The binder covers a mostly helical surface of a DUF924-domain-containing protein from Penicillium subrubescens, where aromatic and aliphatic side chains lie alongside loops and charged residues. All structures here are predictions, and every effect on binding is computed from them rather than measured.

Target sequence: MAPKTYKDVLDFWFGAKSSRDYLRPKPFWYGSPADDKYVRKHLSECYEAARDGTLDHWRVRGKGEGALTLILLLDQVPRNIFRDTPEAYATDSKAVSVSRYAIERDSL

Starting design, an 89-residue minibinder: MSFLERALEMFEFLAKKGADVEELEKAGVSFIESLGKLVRKLKKEEEEEEEEEEEEELEEIQELAMKAILFIWIAFVLARTKNRKKKKQ

The predicted pose of the binder on its target:
């Protein structure tokens, strides 16, 4: 089942705070073909929602977690699922915009 | 925590010197891994002492870890975008 909340996405990418693998490097961080397919299976729907603007409200949710999730979905995830194609970079400008917004709101 | 301090110093040094994106990414991942080691160490100490004050400290550190990771990823975005423009020129 694809992640549905920003917390679900963060738990997928970094591990749940309660888990033994929290912030341990994950195999899919390194981008093998099998790992990219795994990321695509779980995060393609979230990526498309972030790309299309339906998750923009996440940029103010949590104490920075929503912003981090949006940035991850717009910057990192397309580099995994569209590796070596122009689509990998299609949402870079939006990732920059969310990043600047997070800085301006003192989320850091 | 000297290992965490050294990792953060390396990341900031590489970012300020304009290190290439690959070096910055490696430093950022190393910093995130160090945060994970810190959190796991504190969880083990909490379990051994079973005190509520340490649980509150752990929650605060986890919040700071997410903000540090946000900072790191913002730096990744900016460096990656700048690097792409250079390769296109």
């Amino acid at each position: 089942m694809a992640p549905k909340t920003y917390k679900d996405v963060l738990d997928f990418w970094f591990g749940a705070k309660s888990s033994r693998d929290y912030l341990r490097p994950k195999p899919f961080w390194y981008g093998s073909p099998a790992d990219d397919k795994y990321v695509r299976k779980h995060l393609s729907e979230c990526y498309e929602a972030a790309r299309d603007g339906t998750l923009d409200h996440w940029r103010v949710r949590g104490k920075g977690e929503g912003a981090l999730t949006l940035i991850l979905l717009l910057d990192q995830v397309p580099r995994n699922i569209f590796r070596d194609t122009p689509e990998a970079y299609a949402t870079d400008s939006k990732a920059v915009s969310v990043s600047r917004y997070a800085i301006e709101r003192d989320s850091l | 925590m000297s290992f965490l301090e050294r990792a953060l110093e390396m990341f900031e040094f590489l970012a300020k010197k304009g290190a290439d994106v690959e070096e910055l990414e490696k430093a950022g991942v190393s910093f995130i891994e160090s945060l994970g080691k810190l959190v796991r160490k504190l969880k083990k100490e909490e379990e051994e002492e079973e005190e509520e004050e340490e649980e509150e400290e752990l929650e605060e550190i986890q919040e700071l870890a997410m903000k540090a990771i946000l900072f790191i990823w913002i730096a990744f975005v900016l460096a990656r975008t700048k690097n792409r423009k250079k390769k296109k020129q």

The binder's helix 2 meets the target loop running from K17 to P25, along with W29. Its helix 3 crosses target F14, L68, D75 and I103. Each round makes swaps in the parent, the best design so far, and swapped residues always belong to the binder.

## Round 1: V39E+M66W

Binder V39 rests on target Y22, and M66 on target Y22 and E65. The pair is a predicted loss for binding and is dropped. Both new side chains hydrogen-bond to target Y22, and W66 also reaches target L10, F14, L23 and L68. However, binder I69 loses target L23 and binder W73 loses its hydrogen bond to target D75, so the added bulk may displace its neighbours.

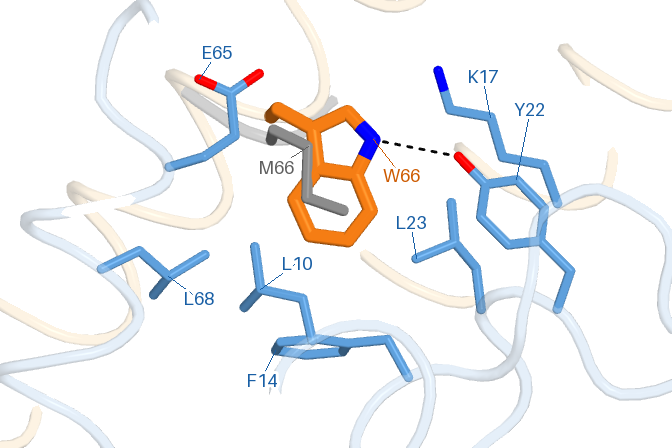
M66W, with the old side chain in gray, the new one in orange and target residues including F14, Y22 and L68 in blue. In every panel, a dashed line is a polar contact in that particular model; a bond that most other predictions lack is treated as absent in the text.

## Round 2: F31L+Q62I

Binder F31 has no consistent target contact, while Q62 lies against target K17. Predicted affinity goes up, and F31L+Q62I becomes the parent. L31 also stays clear of the target, and I62 still meets K17. Isoleucine may suit that lysine's hydrocarbon stem, but the contacts do not clearly explain the gain or assign it to either swap.

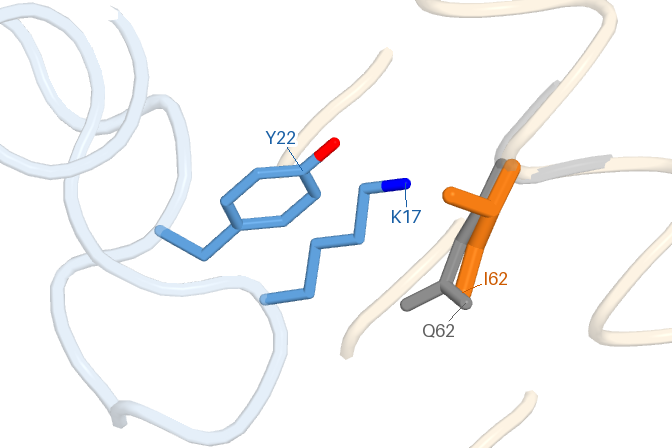
Q62I beside target K17 and Y22.

## Round 3: I69M+L70Q

Binder I69 touches target F14, L23 and L68, and L70 covers target G64, A67 and L68. Following these swaps, the design is predicted to bind more weakly, so the parent stays. Both positions lose target L68, and Q70 keeps only G64. A polar amide is probably a poor match for this nonpolar patch.

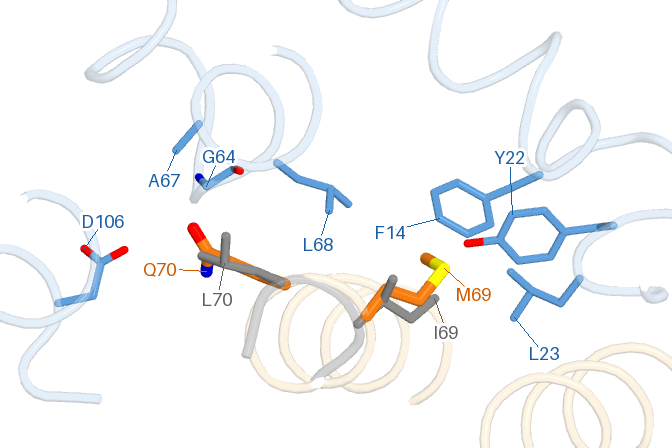
I69M+L70Q among target F14, L23, G64, A67 and L68.

## Round 4: L42R+W73R

Binder L42 makes no lasting contact; W73 touches target F14, L72 and Q76 and hydrogen-bonds to D75. L42R+W73R is a large predicted loss for binding and is discarded. R73 forms a salt bridge with target D75 and a hydrogen bond to Q76, but leaves F14. Placing a charge against target L68 and L72 may cost more than those bonds return, though R42 could also contribute.

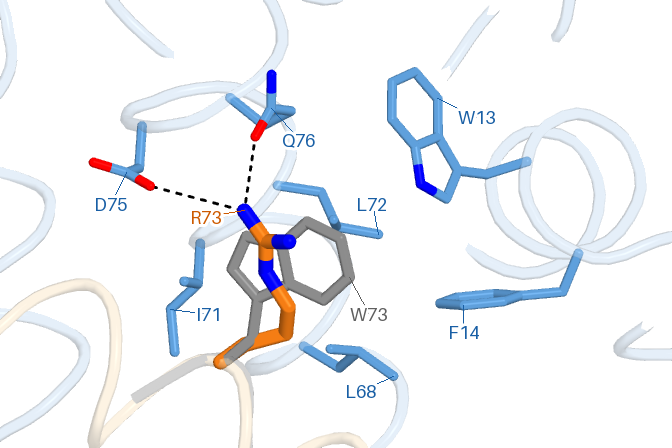
W73R with target F14, L68, L72, D75 and Q76.

## Round 5: L70F+R80E

Binder L70 sits on target G64, A67 and L68. Binder R80 forms a salt bridge with target D75, hydrogen-bonds to Q76 and lies against R79. Predicted affinity is sharply down, and the parent is kept. The variant cannot be placed reliably, so its contacts are unknown. Repulsion between E80 and target D75 is plausible, as is crowding by F70.

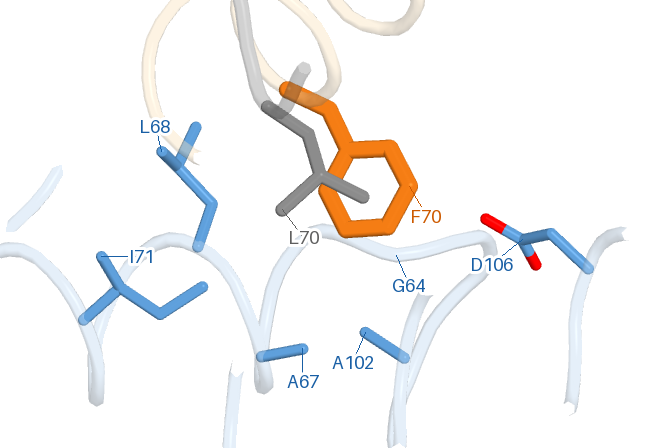
L70F near target G64, A67, L68 and I71.

## Round 6: I32L+R40E

Binder I32 contacts target L23 and W29, while R40 hydrogen-bonds to the target's Y22 backbone and leans on R24. Following I32L+R40E, modelled binding is far weaker, and neither swap is retained. Both positions lose steady contact, and binder V29, E33 and V39 lose target W29, P25 and Y22, respectively. Helix 2 seems to loosen, even though glutamate might look attractive beside target R24.

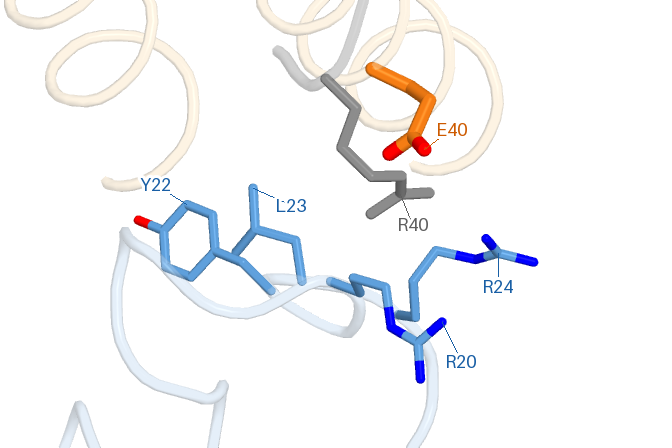
R40E beside target R20, Y22, L23 and R24.

## Round 7: M66V+I69S

In this parent, binder M66 touches target L10, and I69 meets target F14, L23 and L68. The pair is predicted to be binding-neutral, leaving the parent unchanged. V66 meets target E65, S69 only grazes the old partners, and binder R40 gains a hydrogen bond to the target's R20 backbone. Either full packing at 69 is dispensable or the new contacts compensate.

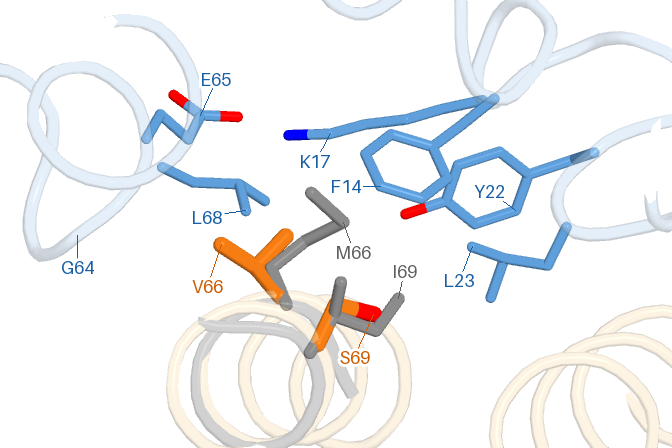
M66V+I69S with target F14, L23, E65 and L68.

## Round 8: I69P+L70Y

Binder I69 and L70 together cover target F14, L23, G64, A67 and L68. Computed affinity is down by a wide margin, and the pair is set aside. No dependable bound arrangement emerges. Proline, lacking a backbone hydrogen-bond donor, may disrupt helix 3, and tyrosine may be too large at 70.

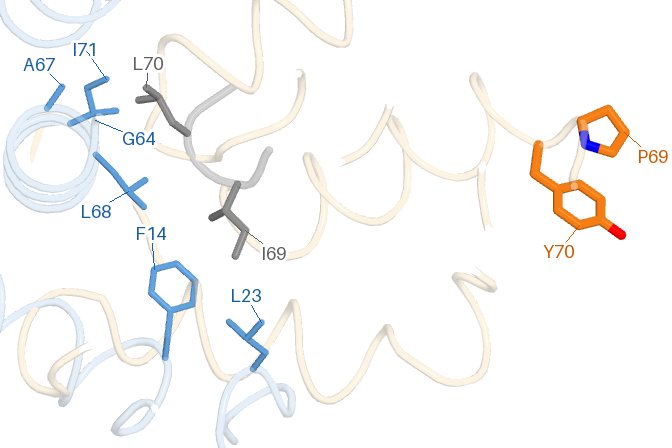
I69P+L70Y laid onto the parent's pose, near target F14, L23, A67 and L68.

## Round 9: F71L+I74Y

Binder F71 lies on target I103 and D106, and I74 on target I71, S99 and I103. Following these swaps, the design is expected to bind more weakly; the parent stands. L71 touches target I103 and L108, while Y74 trades target I71 for R100. Binder L70 shifts from target G64 and A67 to A102, suggesting that the helix sits differently to accommodate the changed shapes.

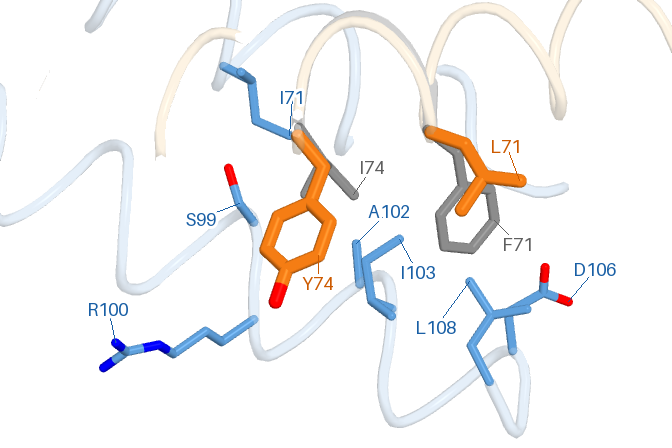
F71L+I74Y with target I71, S99, R100, I103 and L108.

## Round 10: I69V+R80K

Binder I69 contacts target F14, L23 and L68, and R80 engages target D75, Q76 and R79. I69V+R80K is binding-neutral in the prediction and is not carried forward. V69 gives up target L23. K80 loses the hydrogen bond to target Q76 but keeps the D75 salt bridge, suggesting that positive charge matters more here than arginine's particular shape.

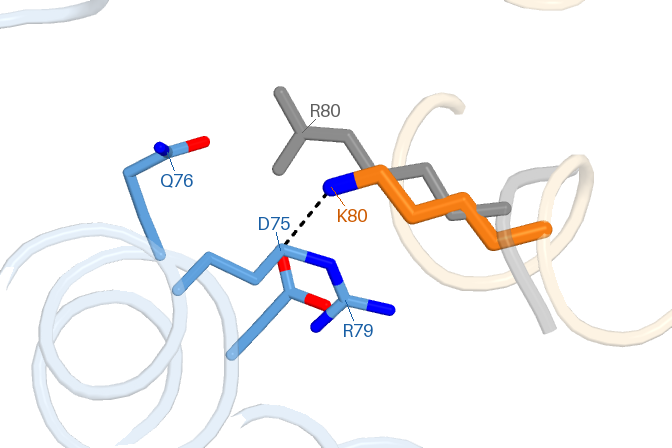
R80K facing target D75, Q76 and R79.

## Round 11: E63Q+I69V

Binder E63 forms a salt bridge with target K63, and I69 again starts on target F14, L23 and L68. Predicted affinity is flat, so the parent remains. Q63 hydrogen-bonds to the same lysine, apparently an adequate substitute for the charge pair. This time V69 keeps target F14 and L23 and loses L68.

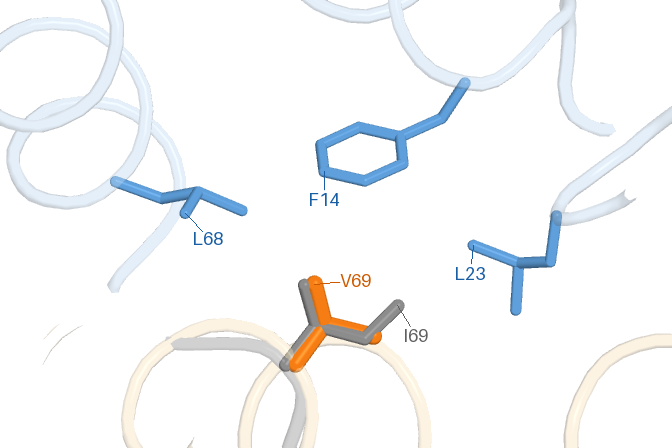
I69V against target F14, L23 and L68.

## Round 12: I69H+L78I

Binder I69 occupies the target's F14, L23 and L68 patch, while L78 only brushes target V96 and R100. Following I69H+L78I, predicted binding is much weaker, and the swaps are dropped. H69 loses target L23, I78 has no stable contact, and binder W73 and V29 lose target F14 and W29, respectively. A rigid polar ring at 69 may disturb the packing, although its effect is not isolated.

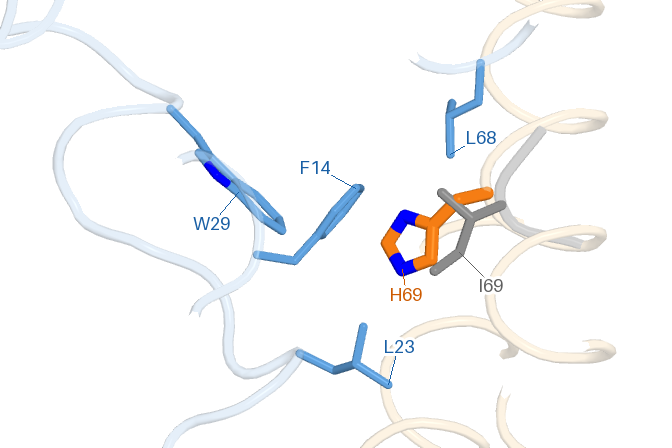
I69H among target F14, L23, W29 and L68.

## Round 13: V39G+E63M

Binder V39 touches target Y22, and E63 pairs with target K63. Modelled affinity is steeply down, and the parent holds. The binder's placement is too uncertain to read contacts. Glycine removes a side chain and may destabilize helix 2, while methionine offers the target lysine no comparable polar partner.

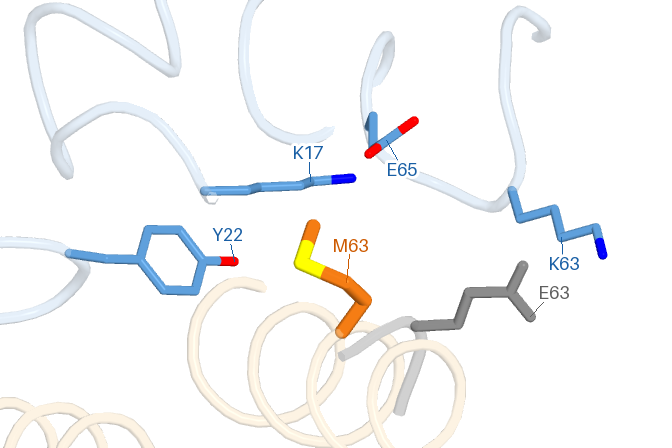
E63M laid onto the parent's pose, near target K63 and E65.

## Round 14: I74L+T81N

Binder I74 meets target I71, S99 and I103, and T81 meets target D92 and V96. Predicted affinity is down, so neither swap stays. L74 keeps the same partners, but N81 loses target D92 and binder L70 loses target A67. A subtle change of fit is possible; the contacts explain little more.

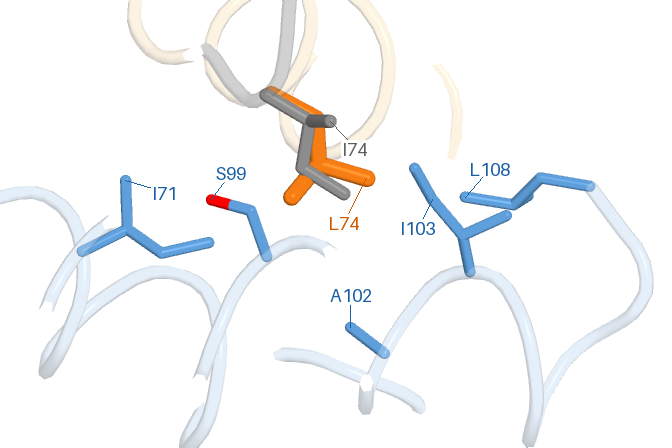
I74L with target I71, S99 and I103.

## Round 15: V29T+E33A

Binder V29 rests on target P25 and W29, and E33 also touches that proline. Following V29T+E33A, the design is predicted to bind about as strongly as before, and the parent is retained. Those contacts persist, and T29 adds a hydrogen bond to target Y30, perhaps merely replacing one to water. The charge at 33 appears unnecessary.

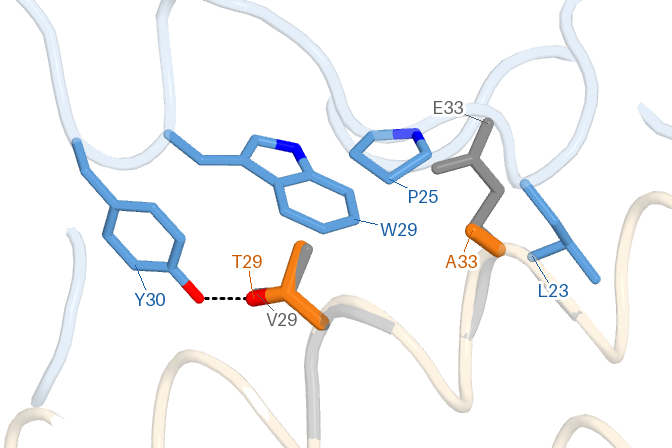
V29T+E33A beside target P25, W29 and Y30.

## Round 16: M66V+W73Y

Binder M66 touches target L10; W73 contacts target F14, L72 and Q76 and hydrogen-bonds to D75. M66V+W73Y is a predicted gain for binding and becomes the parent. V66 meets target E65, while Y73 lies against target F14, L68 and L72 and hydrogen-bonds to W13. The smaller ring may fit better while still supplying a polar partner. M66V also appeared in a neutral pair, which hints at Y73 without isolating it.

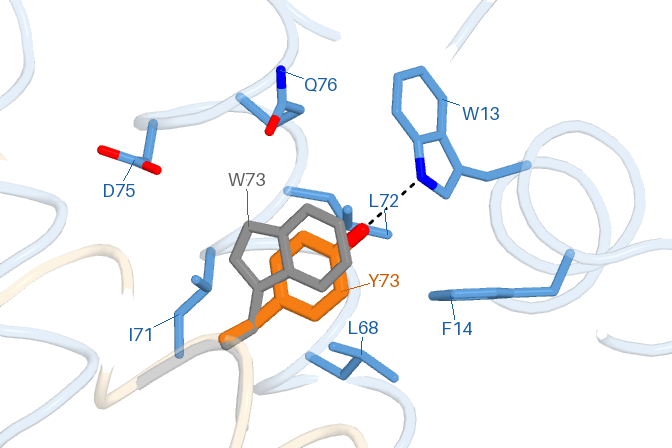
W73Y among target W13, F14, L68, L72 and D75.

## What the target wants

The best design carries F31L+Q62I+M66V+W73Y and is predicted to bind far better than the start, with a confidently modelled interface.

Final sequence: MSFLERALEMFEFLAKKGADVEELEKAGVSLIESLGKLVRKLKKEEEEEEEEEEEEELEEIIELAVKAILFIYIAFVLARTKNRKKKKQ

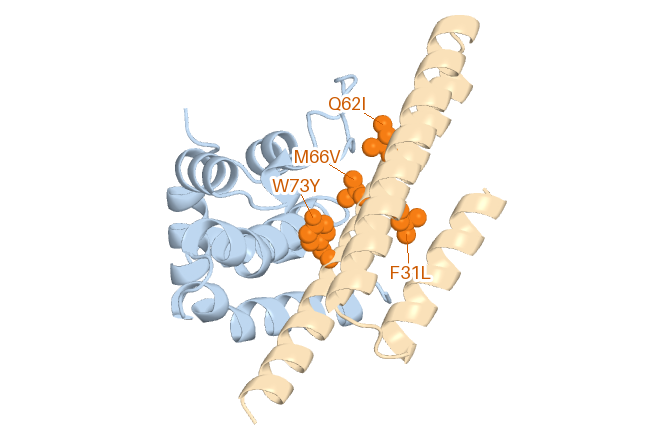
The final complex, with the target in pale blue, the binder in pale orange and side chains that differ from the start as orange spheres.

Because swaps come in pairs, preferences at single positions are inferences. On binder helix 3, the predictions favor a hydrogen-bonding aromatic at 73 against target F14 and L72, leucine at 70 over target A67 and L68, and isoleucine at 74 against target I71 and I103. Flanking these, they favor a positive side chain at 80 for target D75 and glutamate or glutamine at 63 for target K63. Branched nonpolar residues suit binder positions 62 and 66, and 69 tolerates smaller side chains. On helix 2, they favor keeping I32, V39 and R40 against the target's Y22 to R24 loop.

The swaps to avoid, on the same predicted evidence, are a charge at 73, acids at 39, 40 or 80, bulky rings at 66, 70 or 74, glutamine at 70, histidine or proline at 69, and glycine at 39. An extra hydrogen bond or salt bridge does not reliably improve predicted binding, especially when existing packing is lost.